The starting design is a 64-residue, three-helix minibinder that rests against FliS, a flagellar protein from Nostoc. Every structure and outcome here is a model's prediction, untested by experiment.

Target sequence: MNDFTQTFLLRQEAQANLDNLVSNLQTIQTLLQEGQSPTIENIIKESIYLIEKIMPNLAFDNALKLTYLVRFLVNCLLDLETISSDTDKINQTIQEITIWHDTVITIFQSN

Starting binder: SMTIDDLQAALSRVSEKYGGRGSPALLADVREAIRVYREASPDDDSIELQHFLRAVGILIKAHE

The predicted pose of the binder on its target:
């Protein structure tokens, strides 16, 4: 496989991982509103996995931002039961996810 | 397998490479996050701590 073909395939995989990450962030918001805690946990874990696949291909500043996103998602996992039982915490978390969703889109457009 | 102290030292070196961009704040954030996760799960088997440490490791490996 030549370098151009390999580079093209890596870009397609990175785009797919990014698309799935963006979709997962939106799904977490929806499920938080619906109160489906076990499904949310799995989607958060998948999102962390997708970030780990994306990070090596990013410039330092963008990879650093995604490290903070992993911290946010890990905190959601730790606090998921508390968040899911408190409407104010659900709304705050949804707002934070919206900010991260927009950040992820911006990272990919600038990279 | 890298110890947490080794990870923080490696992160310091990578941060210095990029002109200290966020270096004191990044180090403080990483140390605080590790402290919080250890308090939440003192035995270092916390899957949440492992996810965060793996992400920090990826940042280091990609930019060392």
């Amino acid at each position: 496989m030549n370098d151009f073909t390999q580079t093209f395939l890596l870009r397609q995989e990175a785009q797919a991982n990014l698309d799935n990450l963006v979709s997962n962030l939106q799904t977490i918001q929806t499920l938080l509103q619906e109160g489906q805690s076990p499904t949310i946990e799995n989607i958060i874990k998948e999102s962390i996995y997708l970030i780990e696949k994306i990070m090596p291909n990013l410039a330092f500043d963008n990879a650093l931002k995604l490290t903070y996103l992993v911290r946010f998602l890990v905190n959601c996992l730790l606090d998921l039961e508390t968040i899911s039982s408190d409407t104010d915490k659900i709304n705050q978390t949804i707002q934070e996810i919206t900010i991260w969703h927009d950040t992820v889109i911006t990272i990919f457009q600038s990279n | 397998s890298m110890t947490i102290d080794d990870l923080q030292a490696a992160l310091s070196r990578v941060s210095e490479k990029y002109g200290g961009r966020g270096s004191p704040a990044l180090l403080a954030d990483v140390r605080e996050a590790i402290r919080v996760y250890r308090e939440a799960s003192p035995d270092d088997d916390s899957i949440e701590l492992q996810h965060f440490l793996r992400a920090v490791g990826i940042l280091i490996k990609a930019h060392e």

Helix 3 of the binder makes most of the contact, running from target L78 to target F60. Helix 2 lies along target L64, Y68 and R71, while helix 1 reaches target F60. Below, residues belong to the binder unless marked as the target's. Each mutant is compared with the parent sequence, the best design so far.

## Mutant 1

Y37 touches target V74 and L78 and hydrogen-bonds to target N75. A40 grazes target L78, and L59 sits against target F60, A63 and L64. Is Y37F+A40L+L59E good or bad for binding?

Prediction: Bad, by a wide margin. The model finds no convincing placement. A charge in L59's greasy surroundings is a plausible culprit.

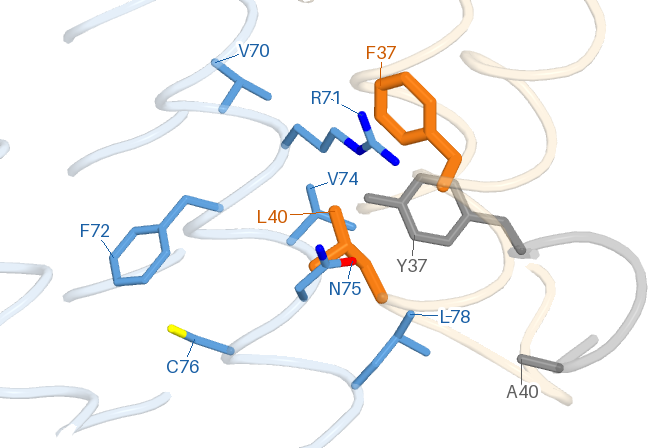
Y37F and A40L on the parent's pose near target V74, N75 and L78, with old side chains gray, new ones orange and the target blue. These views use one predicted model apiece and draw its polar contacts as dashes; a bond that most other predictions lack is treated as absent in the text.

## Mutant 2

Besides Y37, this mutant changes R54, salt-bridged to target E52, and H63, which touches target A59 and F60 and hydrogen-bonds to the backbone of target L58. Y37A+R54H+H63V: keep or toss?

Prediction: Toss; binding worsens sharply. No reliable pose emerges, perhaps because polar anchors go at both ends of the interface.

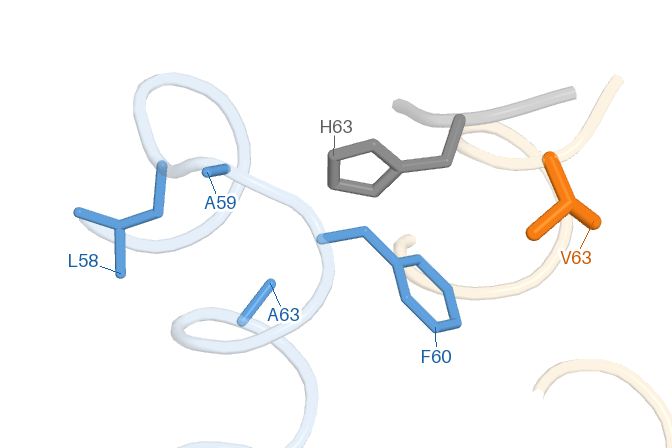
H63V beside target L58, A59 and F60.

## Mutant 3

H51 touches target I48, F52 touches target R71, and Y37 is again in play. Would Y37H+H51F+F52M bind better or worse than the parent?

Prediction: Far better, and it becomes the parent sequence. H37 leaves the interface, F51 spans target I48 and V74, and M52 meets target Y68 and R71. The binder shifts, trading the contacts of V14, Y18 and R21 with target F60 and D61 for those of I4, D5 and Q8 with target Y68 and R71. Phenylalanine plausibly suits the hydrophobic patch, though no single mutation can take the credit.

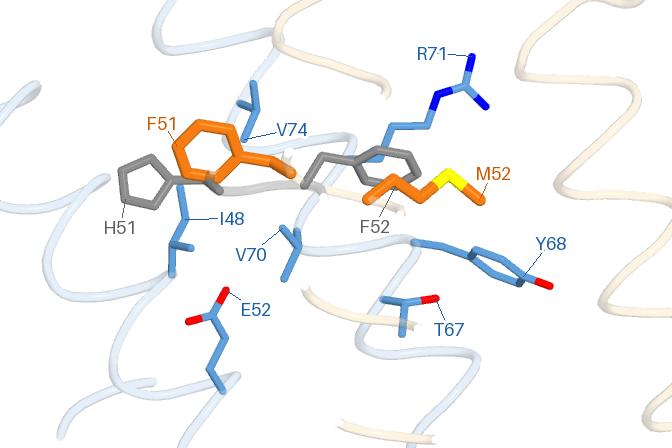
H51F and F52M among target I48, Y68, R71 and V74.

## Mutant 4

V30 now touches target F60, and M52 target Y68 and R71. E48 salt-bridges target R71 and hydrogen-bonds to target N75. Would V30A+E48Q+M52F strengthen binding?

Prediction: No, it would weaken greatly. A30 loses contact, Q48 moves to target L77 and L78, and F52 keeps only target R71. Helix 1 reverts to its starting contacts, suggesting that E48's charge may help hold the newer pose.

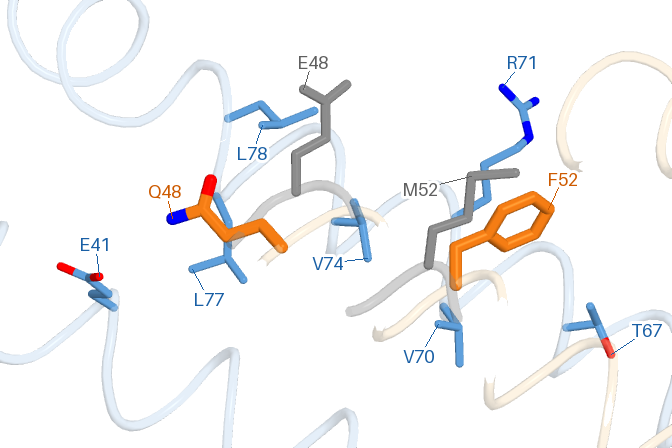
E48Q and M52F near target R71, L77 and L78, with the parent laid onto the new pose.

## Mutant 5

L11 rests on target L64, S15 on target F60, and E48 pairs with target R71. What does L11H+S15D+E48N do to binding strength?

Prediction: It falls steeply. The model cannot settle on a pose. Polar groups facing greasy residues and the missing charge could each contribute.

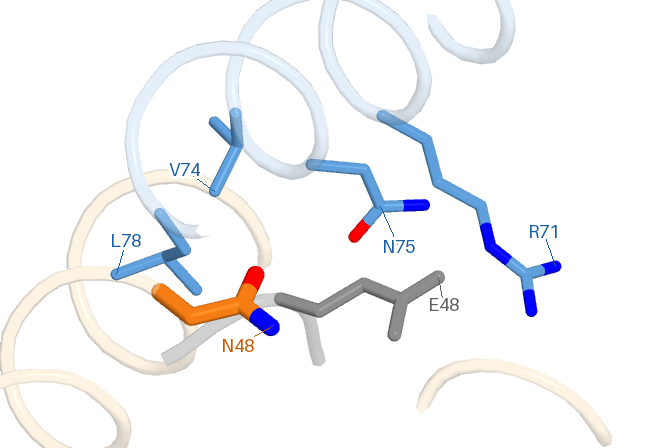
E48N near target R71 and N75.

## Mutant 6

S12 hydrogen-bonds to target Y68, and R21 brushes target F60. Does S12G+R21E improve or worsen binding?

Prediction: Worsens it greatly. G12 only skims target L64, E21 has no lasting contact, and M52 also leaves target Y68. Glycine removes the hydroxyl and may loosen helix 1.

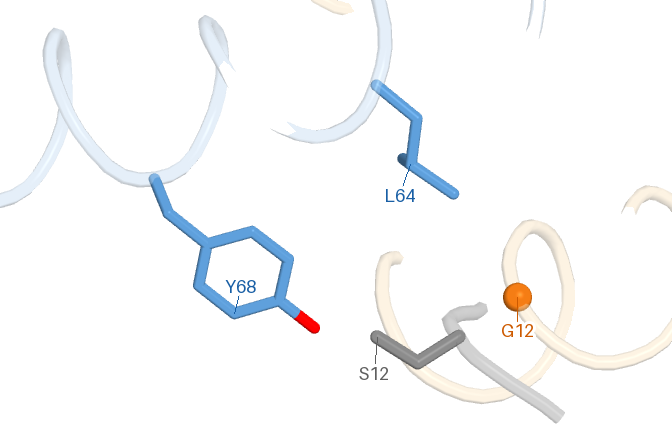
S12G beside target L64 and Y68.

## Mutant 7

Q8 hydrogen-bonds to target Y68 and R71, R54 pairs with target E52, and I58 touches target E52 and P56. Good or bad for binding: Q8R+R54I+I58T?

Prediction: Very bad. The pose shifts, with I54 against target M55 and P56, and T58 touching only the proline. R8 bonds to target T67 but lies near target R71, where like charges probably repel.

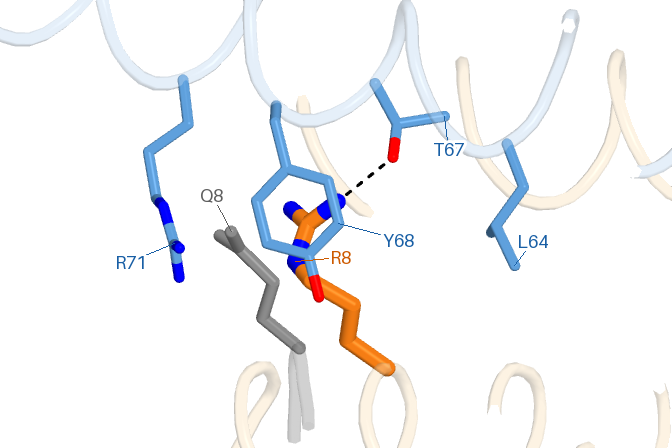
Q8R near target T67, Y68 and R71.

## Mutant 8

G22 grazes target F60, F51 touches target I48 and V74, and I58 touches target E52 and P56. Keep or toss G22A+F51Y+I58V?

Prediction: Either; binding is about the same, so the parent stays. A22 meets target F60, Y51 keeps the same partners, and V58 adds target M55. These conservative swaps seem to preserve the fit.

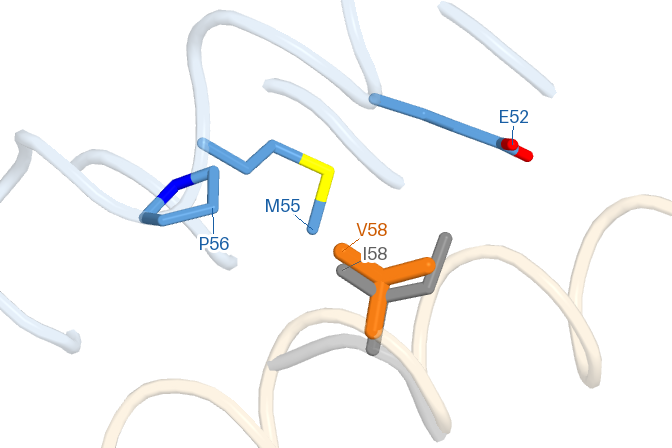
I58V against target E52, M55 and P56.

## Mutant 9

G20 shares a backbone hydrogen bond with target D61, L26 touches target F60, and A55 nestles among target M55, T67 and V70. Would G20Q+L26E+A55H bind better or worse?

Prediction: Much worse. Q20 bonds to the backbone of target F60 instead, and E26 loses contact. H55 bonds to target E52 but may crowd alanine's niche, and Q8 loses its bonds to target Y68 and R71.

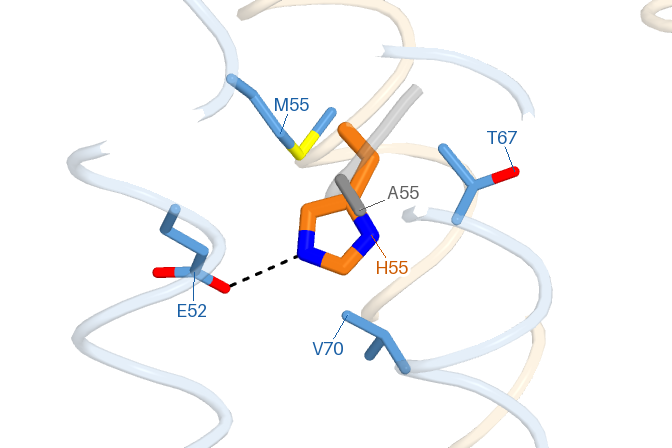
A55H among target E52, M55, T67 and V70.

## Mutant 10

Q8 bonds to target Y68 and R71, G22 skims target F60, and H63 bonds to the backbone of target L58. With Q8M+G22I+H63M, would binding get stronger?

Prediction: No, far weaker. The complex has no dependable pose, possibly because methionine cannot replace either side chain's hydrogen bonding.

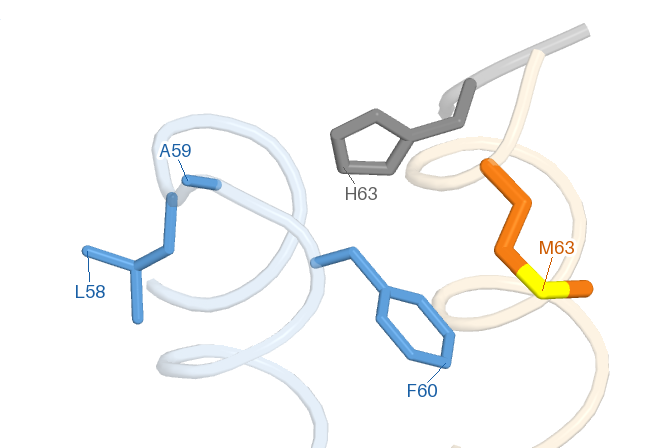
H63M beside target L58, A59 and F60.

## Mutant 11

I4 leans on target R71, while E48 engages target R71 and N75. How does I4S+E48L affect binding strength?

Prediction: It decreases. S4 hydrogen-bonds to target R71, and L48 touches target R71, V74 and N75. Greasy contact apparently does not repay the lost salt bridge, though I4S may share the blame.

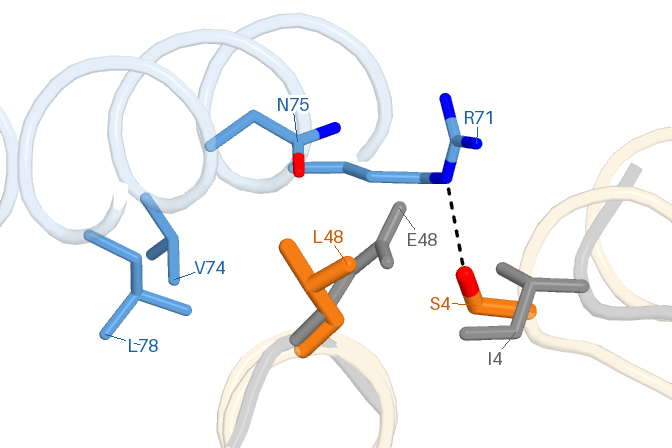
E48L and I4S around target R71, V74 and N75.

## Mutant 12

R54 salt-bridges target E52, and L59 touches target F60, A63 and L64. Is binding improved or worsened by R54W+L59I?

Prediction: Neither; it looks neutral, and the parent stays. W54 lies against target I48 and E52, while I59 adds target M55. The salt bridge seems dispensable when other packing compensates.

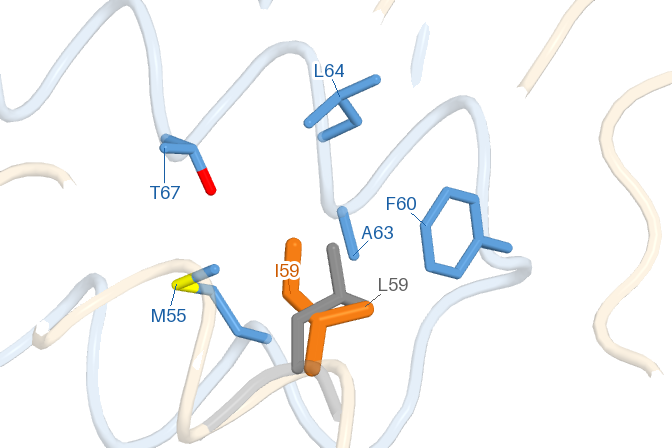
L59I among target M55, F60, A63 and L64.

## Mutant 13

L11 touches target L64, and L26 touches target F60. Is L11K+L26F good or bad for binding?

Prediction: Bad, severely so. No credible pose appears. Lysine brings charge to a hydrophobic contact, and phenylalanine may fit poorly in leucine's place.

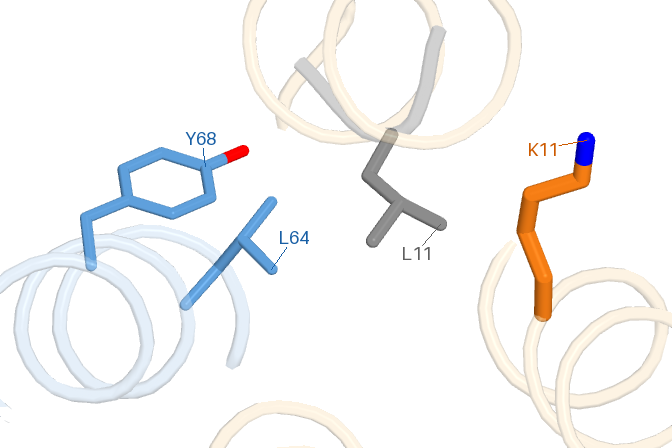
L11K on the parent's pose, near target L64 and Y68.

## Mutant 14

D5 and R54 form salt bridges with target R71 and E52, respectively, and G20 bonds to the backbone of target D61. D5S+G20V+R54Q: keep or toss?

Prediction: Toss; binding drops heavily. S5 and Q54 keep their partners through neutral hydrogen bonds, and V20 touches target D61 without the backbone bond. The loop may need glycine's flexibility, and the lost charges may add to the cost.

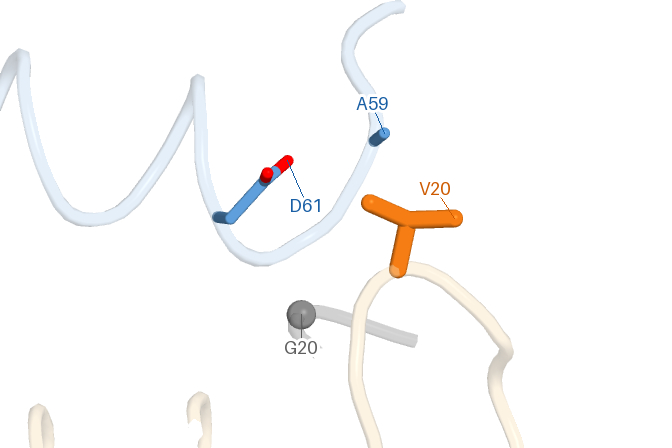
G20V beside target A59 and D61.

## Mutant 15

Q8 bonds to target Y68 and R71, S15 touches target F60, and L59 meets target F60, A63 and L64. Would Q8Y+S15Y+L59W bind better or worse than its parent?

Prediction: Worse. Y8 spreads from target L64 to R71, Y15 adds target D61, and W59 reaches target M55 and L58. Yet S12 and G20 lose their hydrogen bonds, suggesting that the big rings disturb the fit.

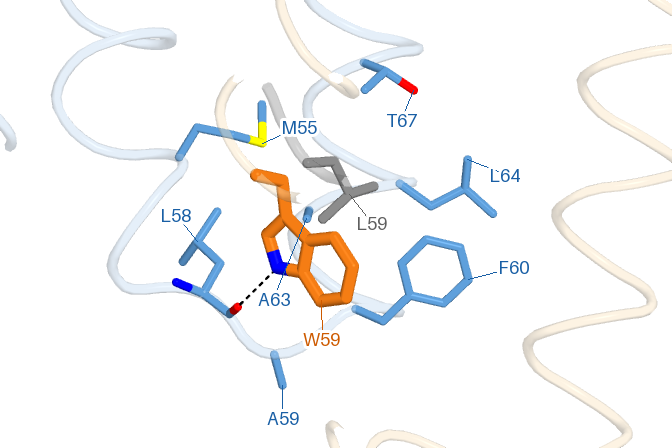
L59W near target M55, L58, F60 and A63.

## Mutant 16

G20 bonds to the backbone of target D61, and V56 touches target T67. Would binding strengthen with G20L+V56P?

Prediction: No, it would weaken drastically. The model offers no trustworthy placement. Proline probably disrupts helix 3, and the loop again loses its glycine.

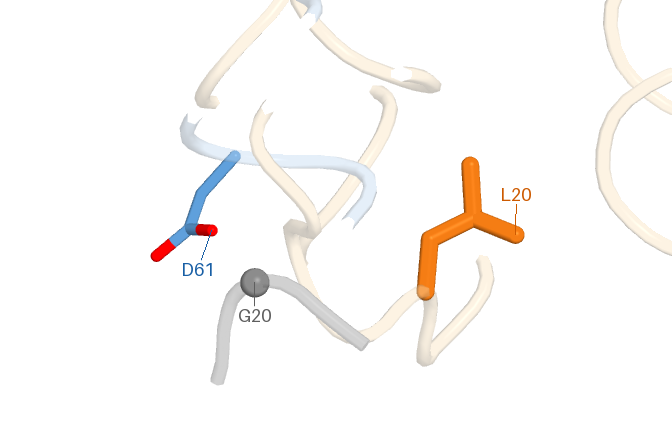
G20L on the parent's pose, next to target D61.

## Mutant 17

M52 touches target Y68 and R71, and L59 touches target F60, A63 and L64. What is the impact of M52F+L59A on binding strength?

Prediction: It increases, and this becomes the parent sequence. F52 adds target T67, A59 keeps only target F60, and H63 gains a bond to that residue's backbone, although Q8 loses its backbone bond to target Y68. Alanine may let the helix settle closer. M52F also appears in the weaker mutant 4, so its benefit may depend on its partners.

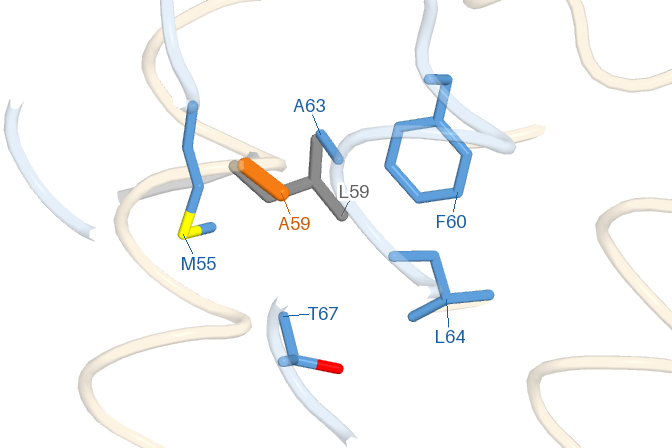
L59A near target F60, A63 and L64.

## What this target wants

The best design comes from mutant 17 and is predicted to bind far better than the start. With position 52 back to phenylalanine, its net mutations are Y37H+H51F+L59A.

Final binder: SMTIDDLQAALSRVSEKYGGRGSPALLADVREAIRVHREASPDDDSIELQFFLRAVGIAIKAHE

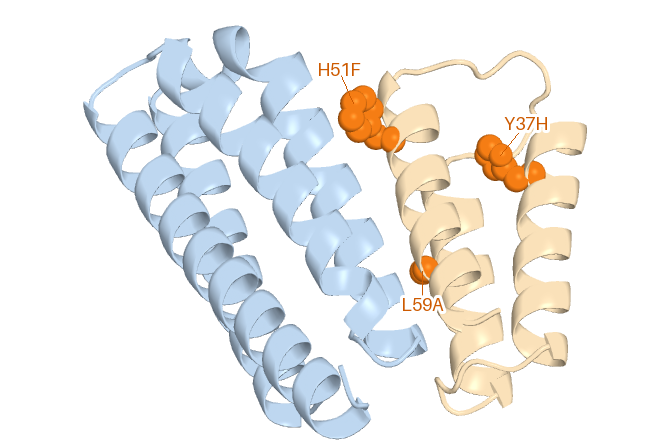
The final complex, with the target pale blue, the binder pale orange and side chains that differ from the start as orange spheres.

Because the mutations come in groups, lessons about single positions are inferences. The predictions favor hydrophobic cover along the target's helices: an aromatic at 51 for target I48 and V74, phenylalanine at 52 for target T67, Y68 and R71, and aliphatic residues at 11 for target L64, at 26 and 30 for target F60, and at 58 for target P56. Alanine appears to suit both 55 and 59.

They also favor a polar network around target Y68 and R71, made of acidic D5 and E48 and hydrogen-bonding Q8 and S12. At the other end, G20 and H63 hold the target's backbone around L58 to D61. Position 54 can apparently be arginine or tryptophan.

The predictions argue against positive charge near target R71, charges on the hydrophobic contacts, proline within helix 3, and bulk that adds contact at the expense of existing hydrogen bonds.